Substitutions in a minibinder against a plasmid stabilization system protein

The target is a plasmid stabilization system protein from Hyphomicrobiales.

Target sequence: MRLRLSARAAEDLESIAAYLEARDPQAARRVEQQLTAALRRLLDHPKAGRPVGRNLRRFAVPRLPYLIFYRVDEADNVVGVATIRHTARRPIGQM

Starting minibinder sequence: MEKEKEEFLKKIKELIKAGDKEGAREAIEELREAFIAAGVEPENADFLRVVAKRLVKAMEEGEDPEYLVDMVESRINFIYNLLIGQ

All structures and binding effects described here, however plausible, are computed predictions rather than measurements.

1. The first design puts aspartate in place of Glu41 and tyrosine in place of Leu82; its predicted binding falls far below that of the parent (the best design so far, here the starting sequence). In the parent, binder Glu41 forms salt bridges from a loop to target Arg2 and Arg4, while Leu82 on binder helix 4 rests against target Leu3, Thr36 and Leu39. The variant cannot be placed reliably on the target. Either the shorter acid or the bulkier ring could be responsible.

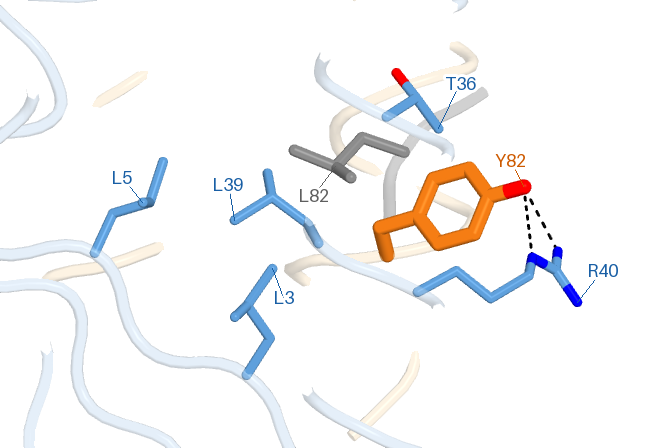
Tyrosine in place of Leu82 near target Leu3, Thr36 and Leu39, with the old side chain gray, the new one orange and target residues blue. Dashes in these pictures mark polar contacts in a single prediction; a bond that most other predictions lack is treated as absent in the text.

2. Versus the parent, the design with tyrosine in place of Phe47 and phenylalanine in place of Tyr67 is predicted to be much the stronger binder. On binder helix 3, Tyr47 keeps the contact with target Ala10 and also reaches target Glu14, against which binder Arg75 now packs too. Either ring at position 67 only grazes target Glu21. The contacts point toward Tyr47, but neither substitution is isolated. Both are carried forward.

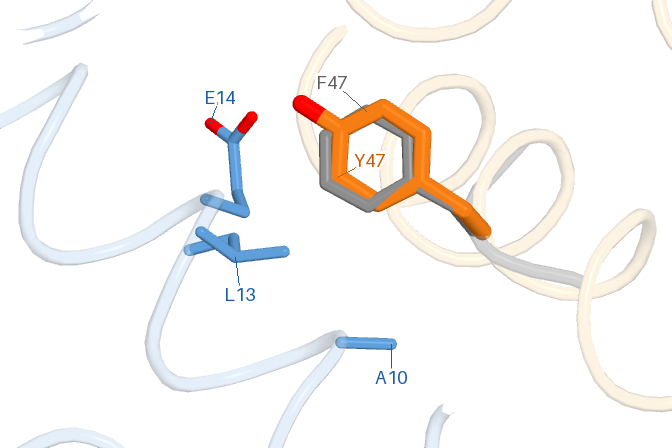
Tyrosine in place of Phe47, with target Ala10, Leu13 and Glu14.

3. When methionine in place of Phe78 is set against the parent, its computed binding is far inferior. Both side chains lie on helix 4 against target Leu13 and Glu32, suggesting that a rigid ring fills this site better than a flexible chain. A new hydrogen bond from binder Tyr47 to target Glu14 and a salt bridge from binder Arg75 to target Glu32 do not compensate.

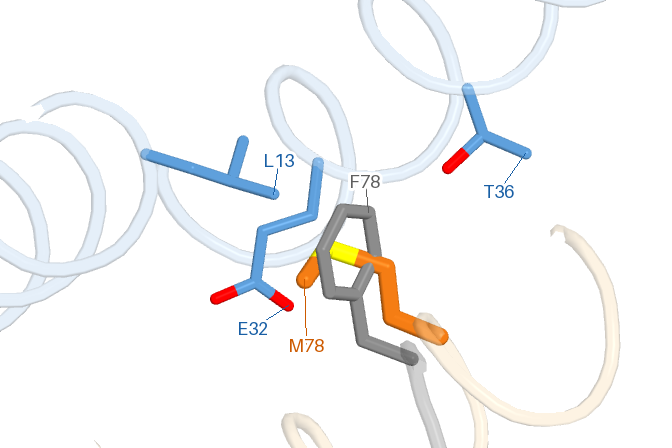
Methionine in place of Phe78, with target Leu13, Glu32 and Thr36.

4. The design with glutamate in place of Asn44, proline in place of Arg54 and arginine in place of Phe67 is expected to bind far less avidly than the parent. Binder Asn44 originally hydrogen-bonds to the backbone of target Leu3 and Leu5, Arg54 pairs with target Glu14, and Phe67 skims target Glu21. No dependable complex emerges for the variant. Proline may distort helix 3 besides removing a salt bridge, though any of the substitutions could contribute.

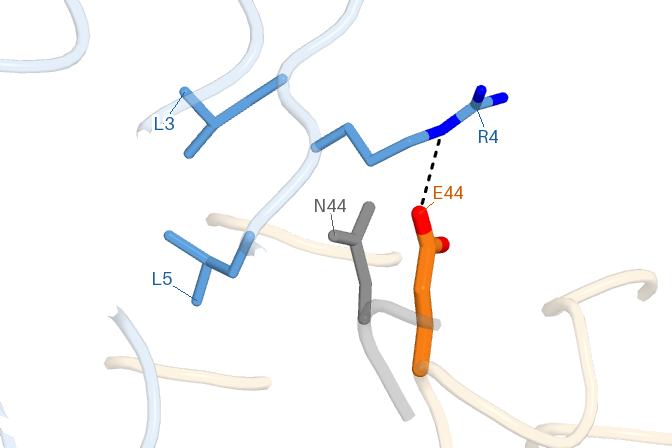
Glutamate in place of Asn44, with target Leu3, Arg4 and Leu5.

5. The substitutions are tyrosine in place of Lys21, tyrosine in place of Phe67 and arginine in place of Ser74; predicted binding roughly matches the parent's, so none is kept. Binder Ser74 hardly reaches target Glu32, whereas Arg74 forms a salt bridge with target Glu21 but also lies against target Arg29, whose like charge may offset the gain. Binder Arg54 adds contact with target Ala18. Binder position 21 stays off the interface, and position 67 remains marginal.

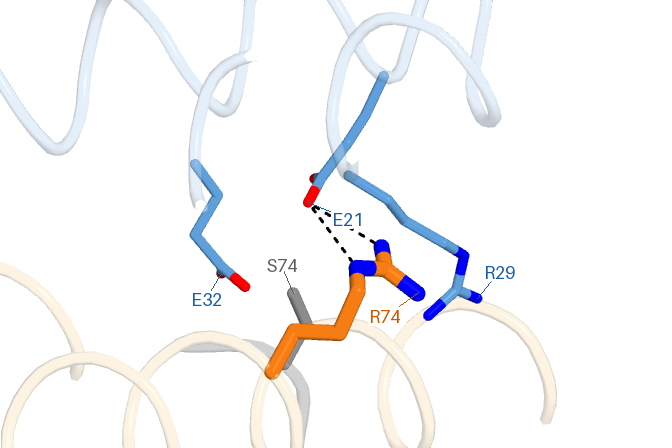
Arginine in place of Ser74, with target Glu21, Arg29 and Glu32.

6. Versus the parent, the design with arginine in place of Lys53 is modelled as about an equally good binder. Lys53, on binder helix 3, has no persistent target partner, while arginine reaches target Glu11. The new salt bridge brings no evident benefit, perhaps because pairing these charges costs them hydration and mobility. The parent stays.

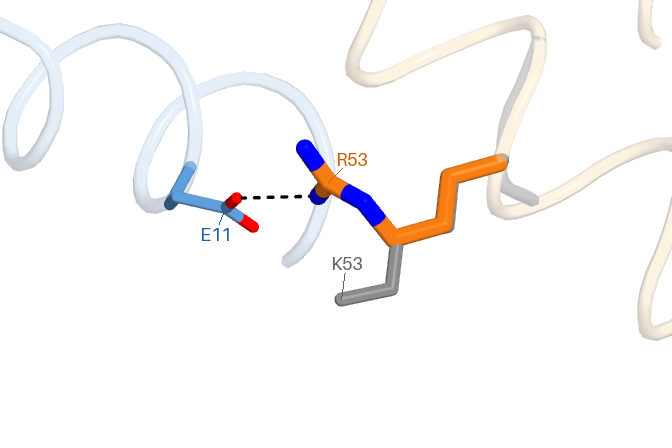
Arginine in place of Lys53, with target Glu11.

7. With glutamate in place of Arg54 and tyrosine in place of Leu82, computed binding is far inferior to the parent's. The variant has no reliable binding mode, so only the old contacts offer clues. Glutamate would face target Glu14 with a like charge, and tyrosine may crowd target Leu3, Thr36 and Leu39. Tyr82 also appears in design 1, but neither design tests it alone.

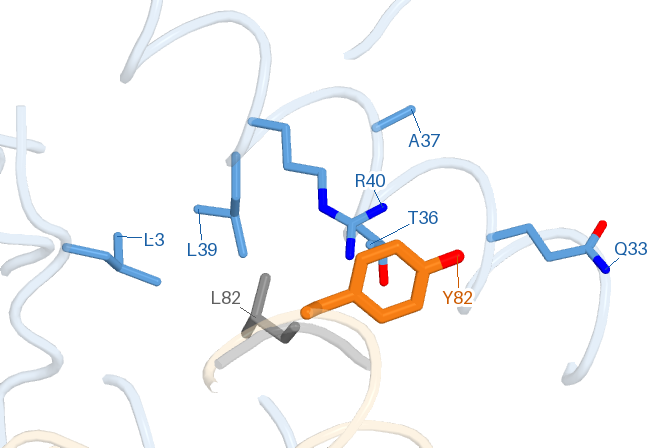
Tyrosine in place of Leu82, overlaid on the parent's pose, with target Leu3, Thr36, Leu39 and Arg40.

8. Aspartate in place of Glu41, phenylalanine in place of Tyr47 and tyrosine in place of Phe67 are together expected to make binding far less avid. Binder Asp41 loses the salt bridges to target Arg2 and Arg4, plausibly because it is too short. The other substitutions undo design 2: Phe47 gives up target Glu14, although Tyr67 now rests on target Glu21. The loss cannot be apportioned among them.

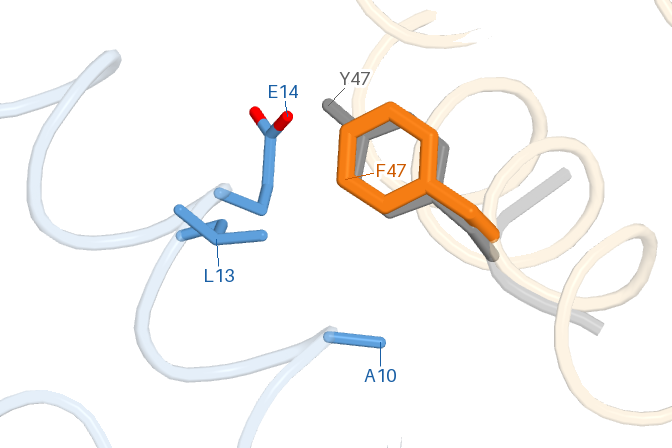
Phenylalanine in place of Tyr47, with target Ala10, Leu13 and Glu14.

9. This design has tyrosine in place of Arg54, arginine in place of Phe78 and glutamate in place of Gly85; it is predicted to underperform the parent by a wide margin. Binder Tyr54 hydrogen-bonds to target Glu11 and covers target Glu14, Ser15 and Ala18, but forfeits the salt bridge. Binder Arg78 leaves target Leu13 and lies along target Glu32, Gln33 and Thr36. Binder Glu85 loses the backbone hydrogen bond to target Arg40. The new contacts apparently cannot replace the old.

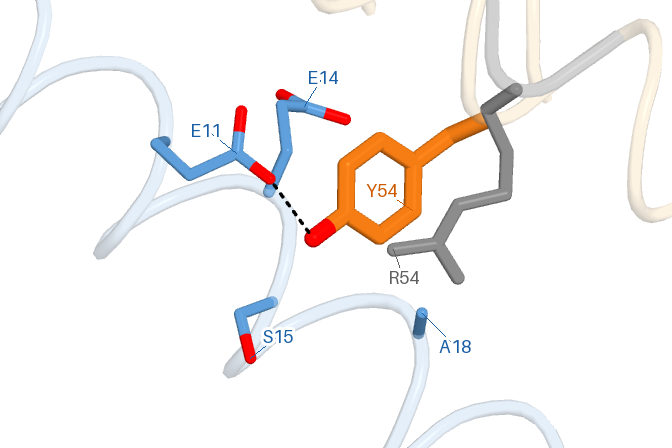
Tyrosine in place of Arg54, with target Glu11, Glu14, Ser15 and Ala18.

10. Versus the parent, the design with only arginine in place of Ser74 is predicted to be the stronger binder. A glancing contact with target Glu32 gives way to packing and a salt bridge with target Glu21, which suits a long, positive side chain. The approach to target Arg29 seen in design 5 is absent; that, or the accompanying substitutions there, may explain the difference. Arg74 is carried forward.

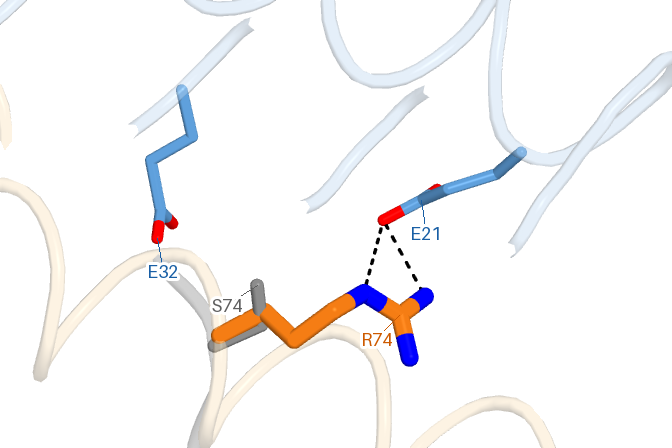
Arginine in place of Ser74, with target Glu21 and Glu32.

11. When lysine in place of Glu33 and serine in place of Asp64 are set against the parent, computed binding is essentially indistinguishable. These binder positions, on helix 2 and in a loop, make no lasting target contact before or after. The parent is retained.

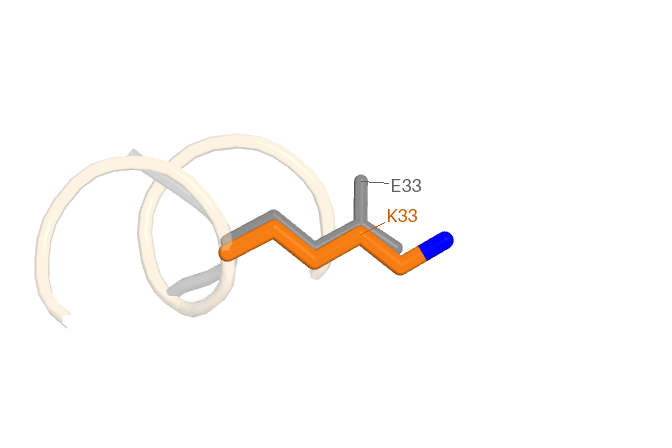
Lysine in place of Glu33, with no target residue near enough to draw.

12. The design with lysine in place of Arg54, valine in place of Arg75 and glutamate in place of Phe78 is expected to bind far less avidly. In the parent, both arginines pair with target Glu14, and binder Arg75 also engages target Ala17 and Glu21. The variant's placement is uncertain, but valine cannot form salt bridges, and glutamate would bring a negative charge beside target Leu13 and Glu32.

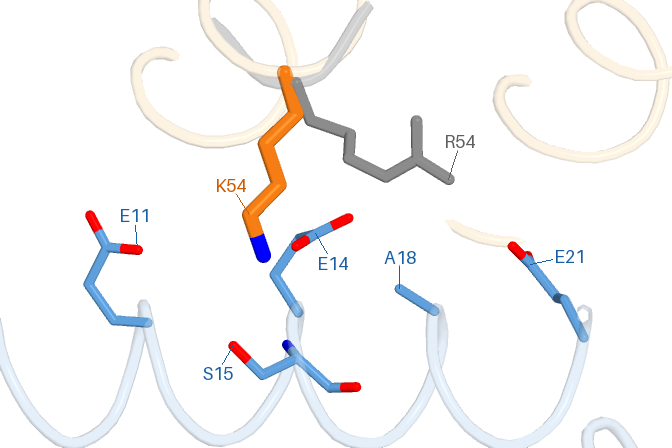
Lysine in place of Arg54, overlaid on the parent's pose, with target Glu11, Glu14, Ala18 and Glu21.

13. The substitutions are lysine in place of Glu33, isoleucine in place of Val56 and isoleucine in place of Val69; predicted binding is about level with the parent's. None of these binder residues, on helices 2, 3 and 4, steadily engages the target in either form. The parent stays.

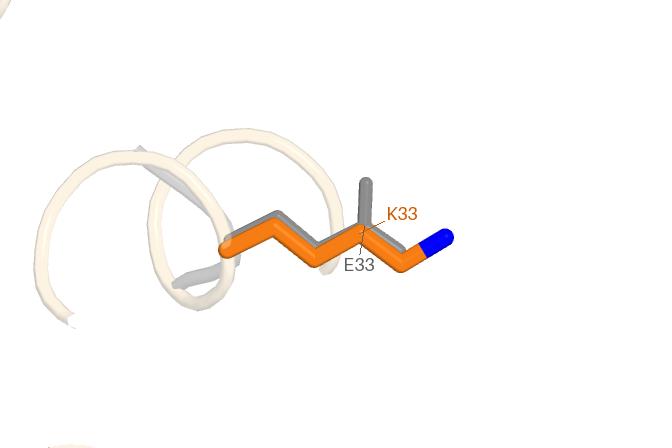
Lysine in place of Glu33, with no target residue within drawing range.

14. Versus the parent, the design with arginine in place of both Lys21 and Lys53 is modelled as a comparable binder. Binder position 21 still has no target partner, and Arg53 again gains a salt bridge to target Glu11 without evident benefit, as in design 6. Neither is kept.

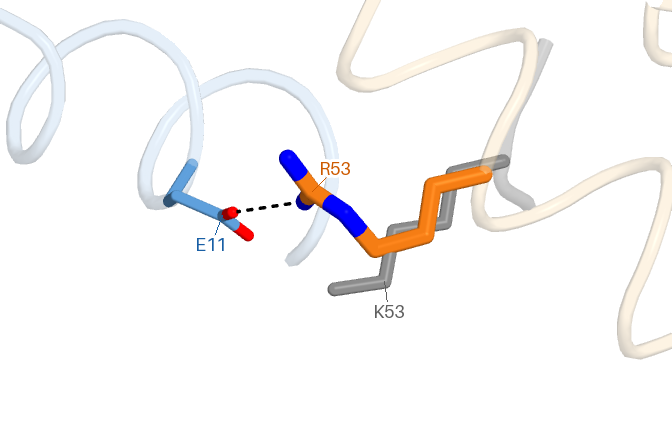
Arginine in place of Lys53, beside target Glu11.

15. With threonine in place of Val50, computed binding is far inferior to the parent's. Both residues sit on helix 3 against target Glu11 and Glu14, but binder Tyr47 now loses its packing on Glu14. Threonine resembles valine in shape, so the likely cost is a hydroxyl where a methyl group fits against the glutamates' nonpolar stems.

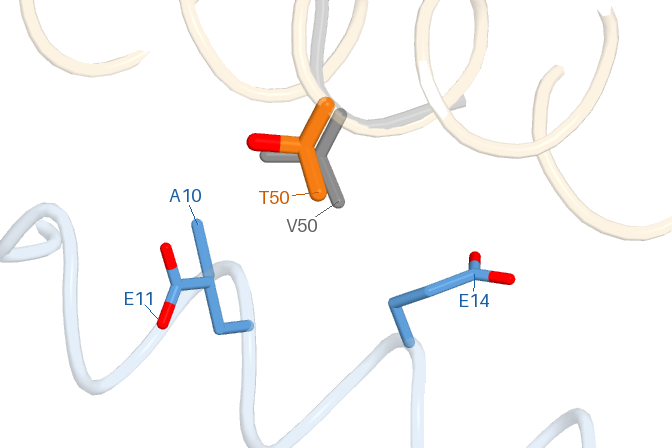
Threonine in place of Val50, with target Ala10, Glu11 and Glu14.

16. The design with lysine in place of Glu33, isoleucine in place of Val56 and lysine in place of Ala58 is expected to bind more avidly than the parent. None of these positions holds a target contact before or after, so the contacts explain little. Binder Arg54 gains packing on target Ala18, but it also does so in design 5 without a net gain. Comparison with design 13 hints at Lys58, perhaps through attraction to the target's acidic helix, although the designs also differ at position 69. All three are carried forward.

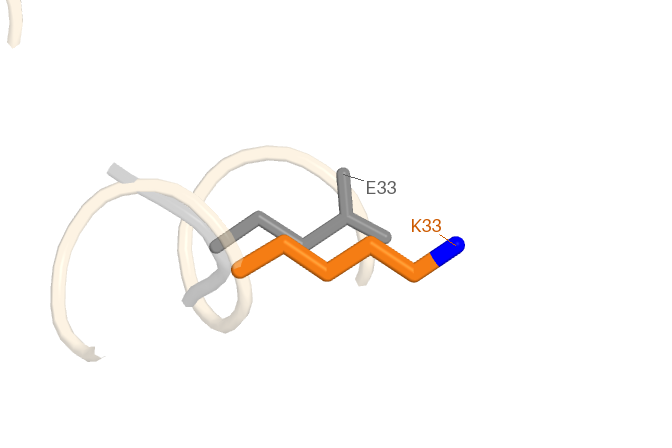
Lysine in place of Glu33, with no target residue close enough to show.

17. The sole substitution is aspartate in place of Asn44; predicted binding drops far below the parent's. Binder Asp44 keeps the hydrogen bond to the backbone of target Leu5 but loses that to target Leu3, consistent with losing the amide's donor group. It also pairs with target Arg4, while binder Glu41 loses both its salt bridges. The added charge seems to disrupt an existing network.

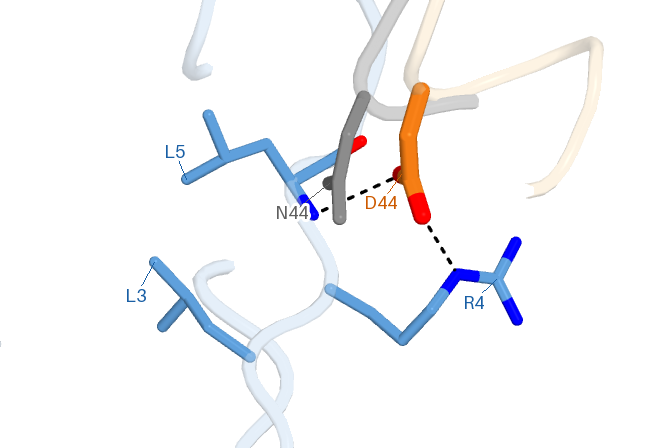
Aspartate in place of Asn44, with target Leu3, Arg4 and Leu5.

18. Versus the parent, the design with aspartate in place of Val50 and phenylalanine in place of Leu83 is predicted to be much the weaker binder. Binder Asp50 loses contact with target Glu11 and Glu14, probably through repulsion. Binder Phe83 packs against target Leu3 and Leu5, where leucine only brushes Leu3. Design 15 makes position 50 the likelier cause, though Phe83 is not tested alone.

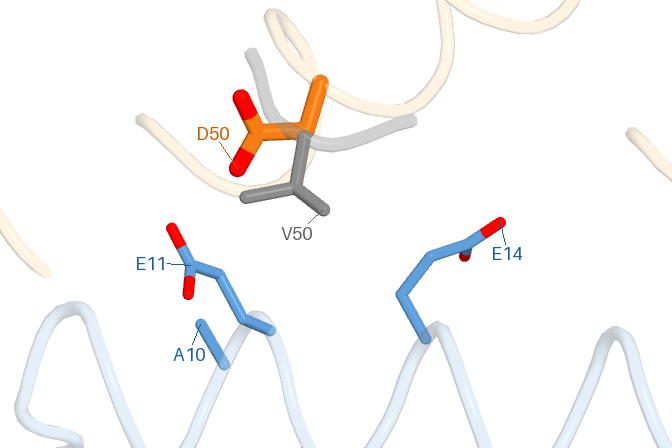
Aspartate in place of Val50, with target Ala10, Glu11 and Glu14.

19. When phenylalanine in place of Glu41, arginine in place of Tyr47 and isoleucine in place of Arg74 are set against the parent, computed binding is far inferior. Binder Phe41 lies against target Arg2, Arg4 and Val78 without salt bridges. Binder Arg47 hydrogen-bonds to the backbone of target Ala10 but leaves target Glu14, and Ile74 trades the bridge to target Glu21 for packing on target Arg29. Binder Asn44 also loses its bond to target Leu3. These losses plausibly add up.

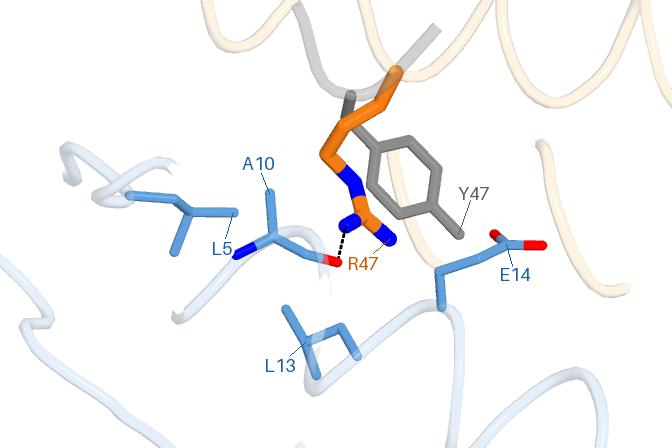
Arginine in place of Tyr47, with target Leu5, Ala10, Leu13 and Glu14.

Design 16 is the best overall, with a confidently modelled interface and far better predicted binding than the starting minibinder. Its new residues are Lys33, Tyr47, Ile56, Lys58, Phe67 and Arg74.

Final sequence: MEKEKEEFLKKIKELIKAGDKEGAREAIEELRKAFIAAGVEPENADYLRVVAKRLIKKMEEGEDPEFLVDMVERRINFIYNLLIGQ

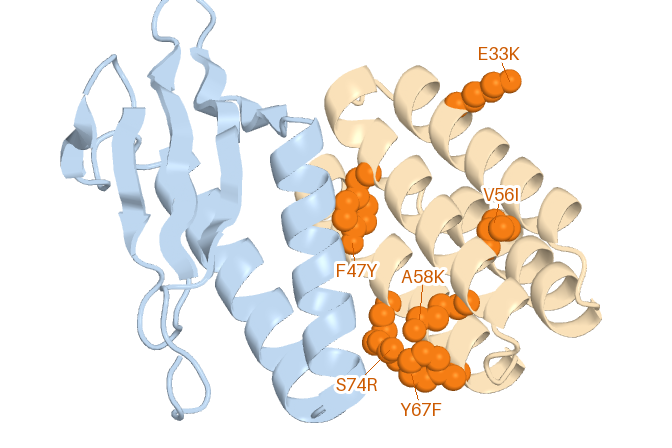
The whole final complex, with the target pale blue, the binder pale orange and side chains that differ from the start as orange spheres.

The predictions favor a binder that meets the target's strand with polar groups: glutamate at 41 for target Arg2 and Arg4, and a neutral asparagine amide at 44 for the backbone of target Leu3 and Leu5. Along the target's acidic helix, they favor arginines at 54, 74 and 75 for target Glu14 and Glu21, nonpolar valine at 50, and tyrosine at 47 together with phenylalanine at 67. Binder Phe78 covers target Leu13, binder Leu82 fits against target Leu3, Thr36 and Leu39, and binder Asn81 and Gly85 make backbone hydrogen bonds with target Arg40.

Single substitutions argue against aspartate at 44, threonine at 50 and methionine at 78, conservative as they look. Combined substitutions argue less directly against shortening Glu41, enlarging Leu82 or replacing the interface arginines. An extra salt bridge is not enough in itself: one from position 74 to target Glu21 accompanies better predicted binding, whereas one from position 53 to target Glu11 makes no evident difference.